Single and paired swaps in a helical minibinder against a cytochrome c domain protein

The target was a cytochrome c domain-containing protein from Nitrospiria, and the sequence used may be one domain of it. Proteins of this family typically hold heme through a Cys-X-X-Cys-His motif. The binder was a 91-residue helical minibinder. All structures and outcomes below were computed, and none has been confirmed by experiment.

Target sequence: MLFLTLILTTSLMIACTTSEQPAAPSTQSKQDIQSSEAGKNLFKQHCAACHPDGGNVIKPEKTLHKEALAAHSIKTPEDIIGKMRNPGPGMSMFDTTTIPDNQAQEIAEYILKTF

Starting binder sequence: DEELRRLMEKAFSKVKDPEVRRIMRRIERLLRRAIREAGDNNPRLAQTVKIAIKNLRVILEYVPDMDPERAKRVLRQFLSWAREQLAEAAQ

Computed backbone of the complex, before any changes:
């Protein structure tokens, strides 16, 4: 009938002042190089027909160089993938059956790194 | 094969410049040869042909609106790219 609850175990003082370590160290260049190789081959296969050397044979002002991308509000891999999934006129749509999300990420990272 | 035929027939009906048409014929011959080479026995080559036709369709949609010098440059770049990709896939 009476509930005597012993609840004073909340004094677990976690020395949590400095332990929020991201599990992933930013070992910068080696992962980027591997992504660059896979992304380069995928870009050559799917994109380079219309984007030779990062240009654009259909709409010459809409290149893949950083300045042109920024002028069109394209700055992140997600922005590039969004254009691949929902392009405007003059570019083919690439669904996930044609280019899976992991491959699209590799292409997008290659584009941002290379051009 | 039949997709390529329809694509090229439509493109040839819209393009009058004889030099542009000549490059278009070179592209068509290259892709028809690759289709024959792929048959049902080379899925890598067959996939490369599919990608090439997908890219070609977009290019040919805009070629009639280009001046002939630009159209020739664009189609020569496509032809060069396609030759390289098909050669790699056929190895």
């Amino acid at each position: 009938m009476l509930f005597l609850t012993l609840i004073l175990t909340t004094s677990l003082m976690i020395a949590c002042t400095t332990s929020e370590q991201p599990a992933a160290p930013s070992t910068q260049s080696k992962q980027d190089i591997q992504s660059s190789e896979a992304g380069k081959n995928l870009f050559k296969q799917h994109c380079a027909a219309c984007h030779p050397d990062g240009g654009n044979v259909i709409k010459p002002e809409k290149t893949l160089h950083k300045e042109a991308l920024a002028a069109h509000s394209i700055k992140t891999p997600e922005d590039i993938i969004g254009k691949m999934r929902n392009p405007g006129p003059g570019m083919s749509m690439f669904d996930t059956t044609t280019i899976p999300d992991n491959q699209a990420q590799e292409i997008a990272e290659y584009i941002l790194k290379t051009f | 094969d039949e997709e390529l035929r329809r694509l090229m027939e439509k493109a040839f009906s819209k393009v009058k410049d004889p030099e542009v048409r000549r490059i278009m014929r070179r592209i068509e011959r290259l892709l028809r040869r690759a289709i024959r080479e792929a048959g049902d026995n080379n899925p890598r080559l067959a996939q490369t042909v599919k990608i090439a036709i997908k890219n070609l369709r977009v290019i040919l949609e805009y070629v009639p609106d280009m001046d002939p010098e630009r159209a020739k440059r664009v189609l020569r770049q496509f032809l060069s790219w396609a030759r390289e990709q098909l050669a790699e896939a056929a190895q």

The site on the target combined a helical stretch, Lys44 to Cys50, with loop residues around Pro52, Val57 to Pro60, Pro89 to Phe94, and Thr97 to Thr98. It offered small residues (Ala48, Ala49, Gly90), exposed backbone, a few nonpolar side chains and one nearby positive charge, Lys44. The binder met it with its third and fourth helices. Each mutant below was compared with the working design, meaning the best design so far.

The first mutant carried K54L, on binder helix 3. Lys54 had packed against target Ser92 and Phe94 and hydrogen-bonded to the backbone of Met93. The mutant was predicted to bind tighter than the working design, and it became the new one. Leu54 now made a hydrogen bond to Ser92 through its own backbone, while binder Asn55 gained one to the backbone of His46 and binder Gln77 packed on Pro52. A nonpolar side chain probably costs less to bury here than a charged one.

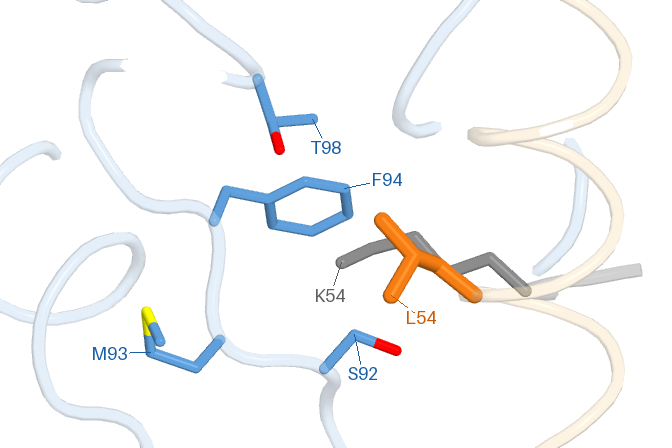
Close-up of K54L with target residues Ser92, Met93, Phe94 and Thr98; the old side chain is gray, the new one orange and the target blue. Only one of the repeated predictions is pictured each time, with dashes for its possible hydrogen bonds; the text counts only contacts that most of the models share.

The next mutant paired M24L, on helix 2, with Q77R, on helix 4. Met24 had no steady contact with the target; Gln77 packed on Pro52. The pair's predicted binding paralleled that of the working design, which was kept unchanged. Leu24 still touched nothing steadily and Arg77 still packed on Pro52, so the preserved contact may account for the small effect.

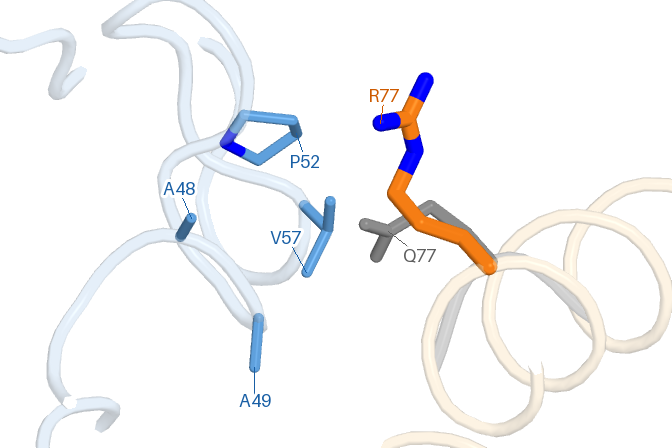
Close-up of Q77R with target residues Ala48, Ala49, Pro52 and Val57.

V58W and W81Y were then combined. Val58, on helix 3, had packed on target Gly90, Met91 and Ser92. Trp81, on helix 4, had packed on Ala48 and Ala49 and hydrogen-bonded to the backbone of Lys44. Binding was expected to be far weaker than the working design's, and the pair was dropped. Trp58 lost its packing on Gly90, and Tyr81 lost Ala48 and bonded to the backbone of Gln45 instead. Tryptophan's bulk may be too much beside Gly90, but the pair does not show which swap did the harm.

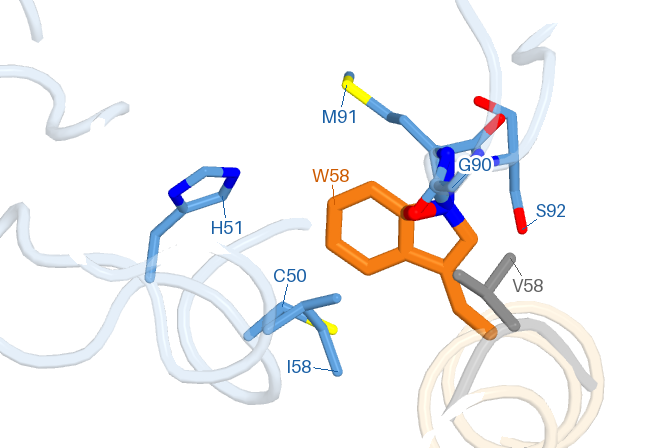
Close-up of V58W with target residues Cys50, His51, Ile58, Gly90, Met91 and Ser92.

L54A returned to position 54, where Leu54 made its backbone hydrogen bond to Ser92. This mutant was probably looser than the working design, which stayed in place. Ala54 only grazed Ser92, and Asn55 lost its bond to the backbone of His46. Alanine is likely too small to fill this spot.

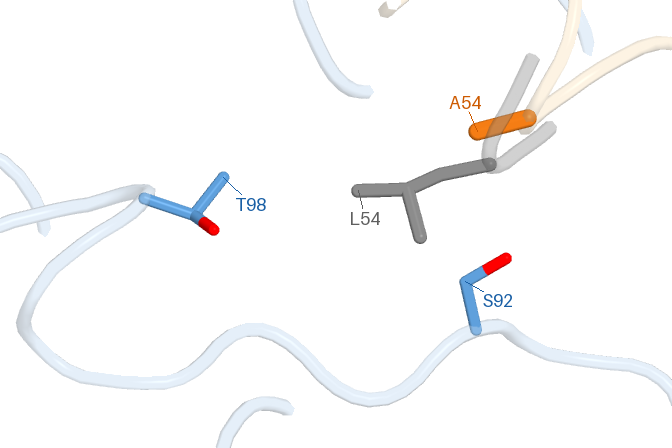
Close-up of L54A with target residues Ser92 and Thr98.

I59V trimmed a helix 3 residue that had packed on target Cys50. The swap appeared to leave predicted binding unaffected, and the working design stood. Val59 made only light contact with Cys50 and Ile58. The two side chains are both nonpolar and close in size, which may be why little changed.

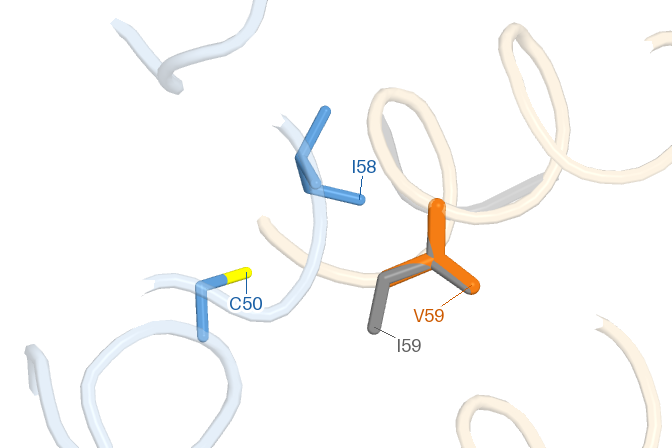
Close-up of I59V with target residues Cys50 and Ile58.

F78N replaced an aromatic residue on helix 4 that had made only slight contact with target Ala49. The mutant was predicted to be on par with the working design, which was retained. Asn78 touched Ala49 just as lightly, and Asn55 gained a hydrogen bond to Ser92. With so little contact at stake, a small effect is unsurprising.

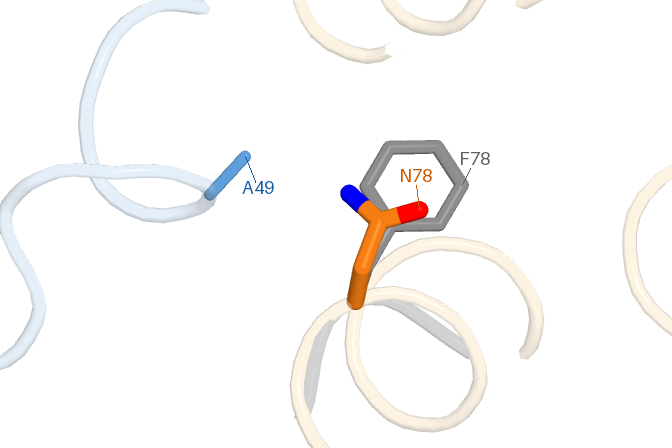
Close-up of F78N with target residue Ala49.

M66R and Q85Y were tested together. Met66, in the loop between helices 3 and 4, had skimmed target Val57 and Ile58, while Gln85, on helix 4, had packed on Gln45. The pair's predicted binding fell far short of the working design's, and neither swap was carried forward. Arg66 had no steady contact and Tyr85 packed on Lys44 instead of Gln45. Yet Asn55, Val58 and Tyr62 each gained a contact, with Ser92, Ile58 and Pro89 respectively, so the contacts do not explain so large a drop.

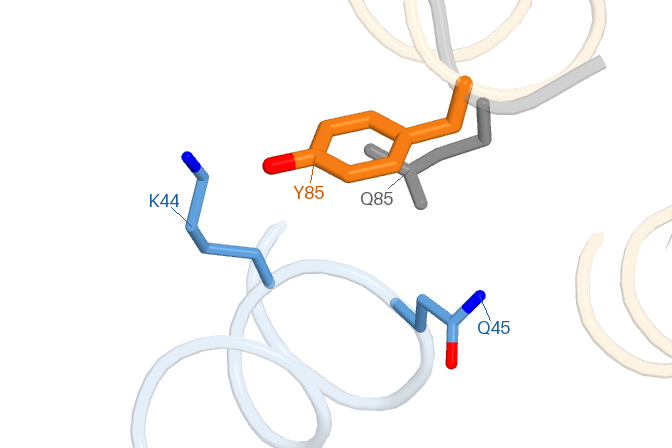
Close-up of Q85Y with target residues Lys44 and Gln45.

Q47H changed a helix 3 residue whose side chain had hydrogen-bonded to the backbone of target Thr98. Binding was expected to be stronger than the working design's, and the swap was adopted. His47 hydrogen-bonded to target His46 and packed on Thr98, and binder Lys50 also came to pack on Thr98. Histidine's ring can pack and hydrogen-bond at once, which probably suits this spot.

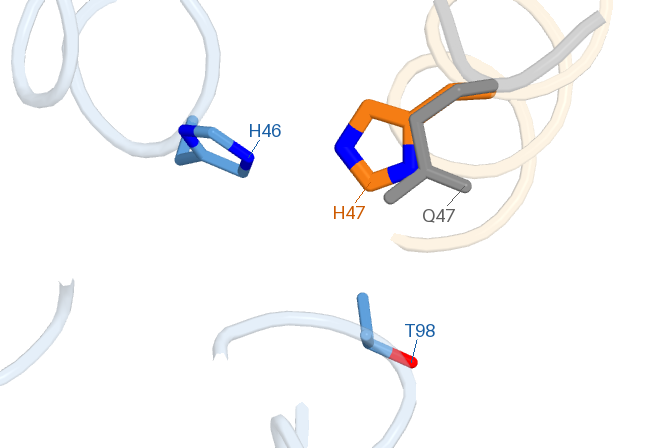
Close-up of Q47H with target residues His46 and Thr98.

H47T was paired with R70L. His47 had the contacts just described; Arg70, on helix 4, had hydrogen-bonded to the backbone of target Val57 and Ile58 and packed on Pro60. The pair was probably much looser than the working design, which remained. Neither Thr47 nor Leu70 kept a steady contact, Lys50 lost both its hydrogen bond to and its packing on Thr98, and Asn55 no longer packed on Cys50. Leucine cannot replace arginine's hydrogen bonds, a likely part of the loss, though the two swaps cannot be separated.

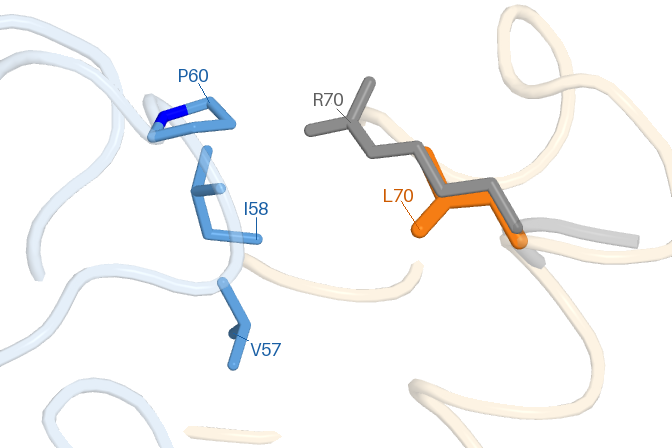
Close-up of R70L with target residues Val57, Ile58 and Pro60.

H47F tested a purely nonpolar ring in place of His47, with its hydrogen bond to His46 and its packing on Thr98. It appeared to impair predicted binding, and the working design was kept. Phe47 packed on both His46 and Thr98, and Phe78 gained packing on Ala49, but Lys50 no longer packed on Thr98. The missing hydrogen bond to His46 is a plausible reason, since the ring itself still packed.

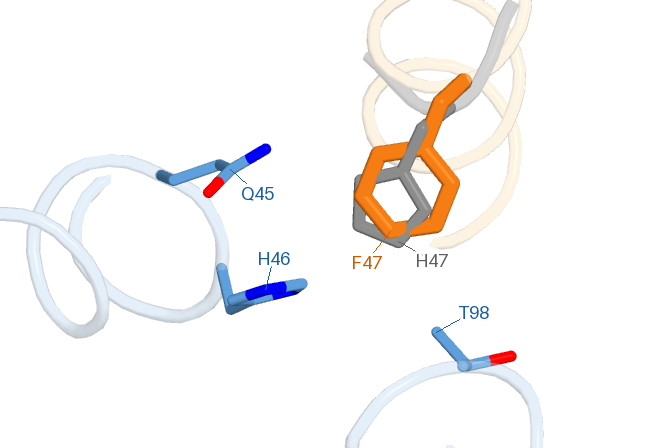
Close-up of H47F with target residues Gln45, His46 and Thr98.

L54I came together with Q77H. Leu54 had its backbone hydrogen bond to Ser92, and Gln77 packed on Pro52. The mutant was predicted to bind tighter than the working design, and both swaps were carried forward. Ile54 kept the backbone bond and added packing on Phe94. His77 hydrogen-bonded to the backbone of Ala48 and Ala49 and packed on Ala49 and Pro52. These new contacts probably helped, but the gain cannot be assigned to either swap alone.

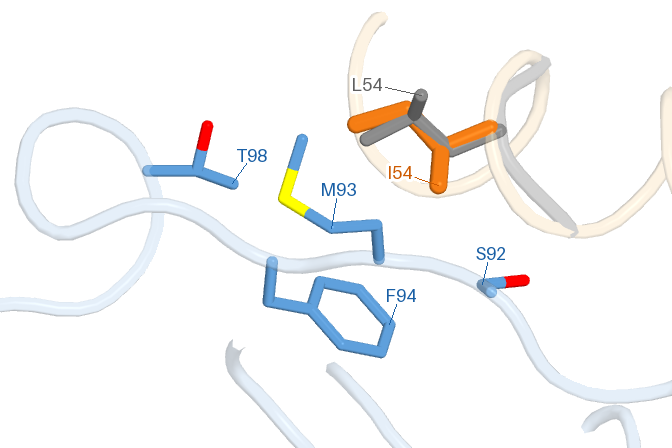
Close-up of L54I with target residues Ser92, Met93, Phe94 and Thr98.

E88I removed a negative charge from helix 4. Glu88 had formed a salt bridge with target Lys44 in the starting design but only skirted it by this stage. The mutant's predicted binding paralleled the working design's, and the swap was not kept. Ile88 made no steady contact, and His77 lost its hydrogen bond to the backbone of Ala49. The charge pairing was probably contributing little by then.

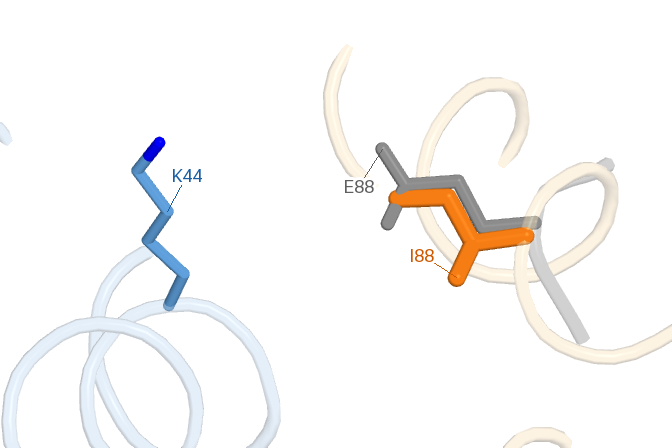
Close-up of E88I with target residue Lys44.

K16T altered a loop residue with no steady contact to the target. Binding was expected to be on par with the working design's, which was left as it was. Thr16 made no steady contact either, consistent with a position away from the interface.

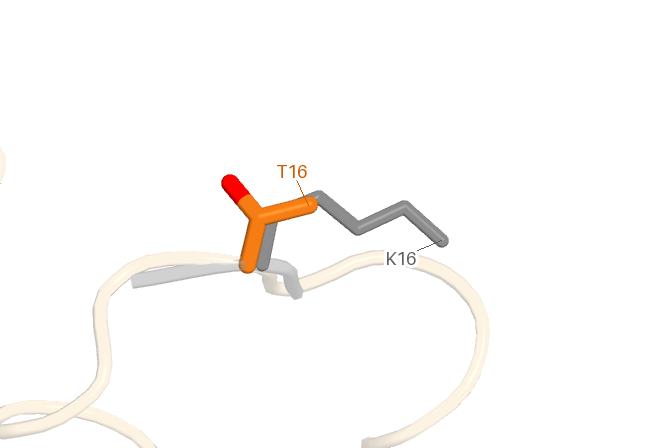
Close-up of K16T, with no target residue close enough to be drawn.

M66L was joined with H77D. Met66 had lightly touched Val57 and Ile58, and His77 had its hydrogen bonds to the backbone of Ala48 and Ala49 and its packing on Ala49 and Pro52. This pair was probably far looser than the working design, which was retained. Neither Leu66 nor Asp77 held a steady contact. The loss of everything His77 had supplied is a likely contributor, though M66L was not tested separately.

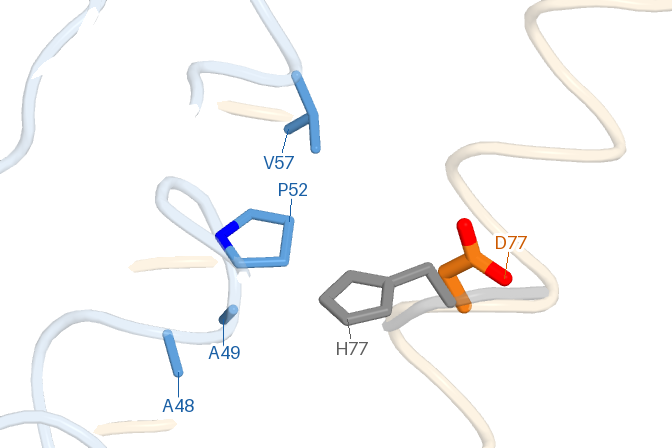
Close-up of H77D with target residues Ala48, Ala49, Pro52 and Val57.

H47N put a smaller polar residue where His47 had bonded to His46 and packed on Thr98. It appeared to weaken predicted binding, and the swap was set aside. Asn47 had no steady contact. Lys50 lost its packing on Thr98, Ile51 on Phe94 and Asn55 on Cys50. Polarity without the size of a ring was probably not enough.

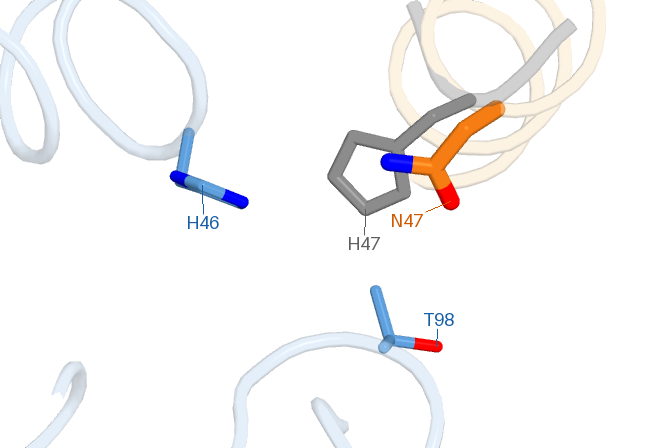
Close-up of H47N with target residues His46 and Thr98.

H47Y was combined with W81Y. His47 had its usual contacts with His46 and Thr98, and Trp81 had packed on Ala48 and Ala49 while bonding to the backbone of Lys44. The mutant was predicted to be looser than the working design, which stayed. Tyr47 packed on Gln45 and His46 and hydrogen-bonded to His46 and the backbone of Thr98. Tyr81 packed on Gln45 and Ala49 and bonded to the backbone of Gln45. Lys50 lost its contacts with Thr98, and Ile51 its packing on Phe94. Those losses may have outweighed the gains, but the swaps' separate effects remain unknown.

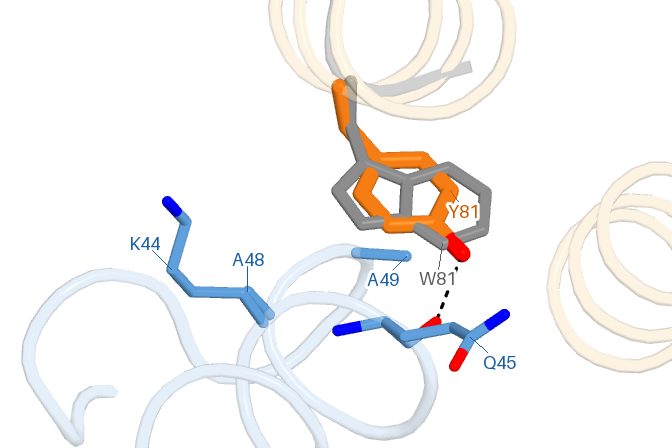
Close-up of W81Y with target residues Lys44, Gln45, Ala48 and Ala49.

H47M was paired with N55Y, again on helix 3. Besides His47's contacts, the pair replaced those of Asn55, which had hydrogen-bonded to Ser92 and the backbone of His46 and packed on Ala49 and Cys50. Its predicted binding was far below the working design's, and it was rejected. Neither new side chain could be placed reliably, so no contacts can be described for them. Tyrosine is much larger than asparagine and may not fit the same space, but the pair leaves this open.

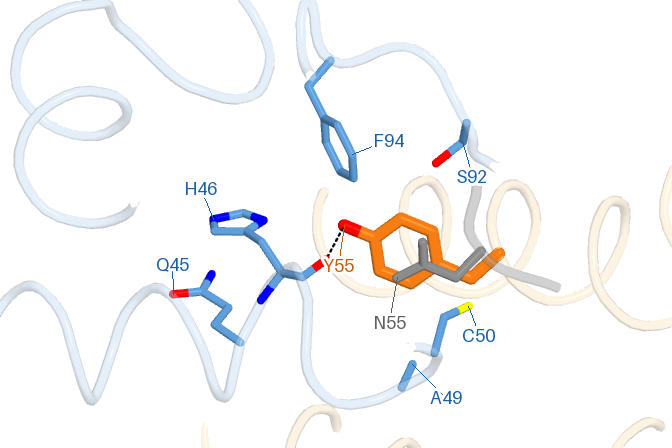
Close-up of N55Y with target residues Gln45, His46, Ala49, Cys50, Ser92 and Phe94.

I54R was combined with V58L. Ile54 had its backbone bond to Ser92 and packed on Phe94; Val58 packed on Gly90, Met91 and Ser92. Binding was expected to be far weaker than the working design's, so neither swap was taken up. Arg54 bonded to the backbone of Met93 and still packed on Phe94, while Leu58 lost Ser92. Ile51 gained packing on Gln45, but His47 lost its contacts with His46 and Thr98, and Lys50 its bond to Thr98. Arginine's charge may be poorly suited to position 54, though the drop belongs to the pair.

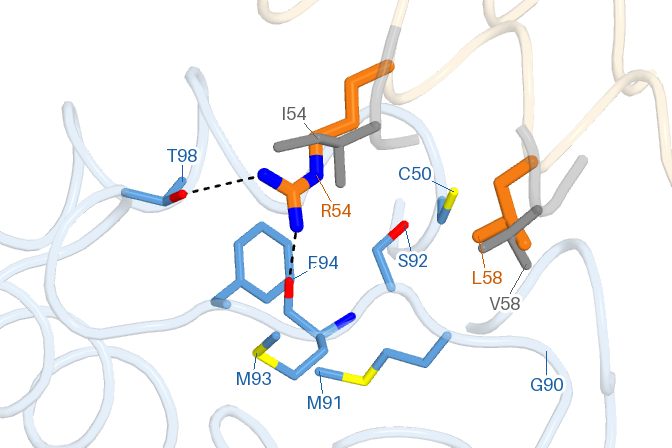
Close-up of I54R and V58L with target residues Cys50, Gly90, Met91, Ser92, Met93, Phe94 and Thr98.

The best design overall was therefore the one carrying Q47H, K54I and Q77H relative to the start, and it was predicted to bind far better than the starting binder.

Final binder sequence: DEELRRLMEKAFSKVKDPEVRRIMRRIERLLRRAIREAGDNNPRLAHTVKIAIINLRVILEYVPDMDPERAKRVLRHFLSWAREQLAEAAQ

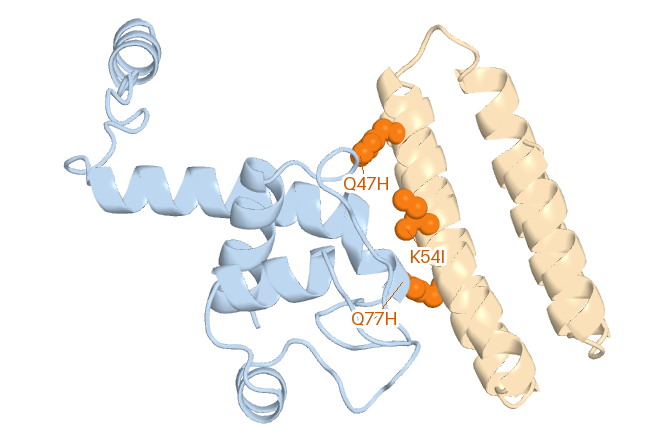
The whole final complex, with the target pale blue, the binder pale orange and the side chains that differ from the start shown as orange spheres.

For this target, the predictions favor a binder whose third helix combines polar and nonpolar side chains. At position 47 they favor histidine, which can pack on Thr98 and hydrogen-bond to His46; glutamine, phenylalanine and asparagine each ranked lower in single swaps. Position 54 favors a mid-sized nonpolar residue: leucine beat both lysine and alanine, and isoleucine did well alongside Q77H. Asn55 and Val58 look worth keeping against the helix and the Gly90 loop, though their larger replacements were tried only in losing pairs.

On the fourth helix, position 77 favors a side chain that reaches the backbone of Ala48 and Ala49, as histidine did. Aspartate lost that contact in a losing pair. Arg70 and Trp81 also supplied hydrogen bonds to target backbone and are best retained, with the caution that their replacements were never tested alone. Tyr62 and Val74 made contacts too but were not varied. Positions 16, 59, 78 and 88 tolerated the single swaps tried. What the predictions advise against is a side chain too small at 54, loss of either the ring or the hydrogen bond at 47, and, more tentatively, added bulk at 55 or 58 and changes at Met66.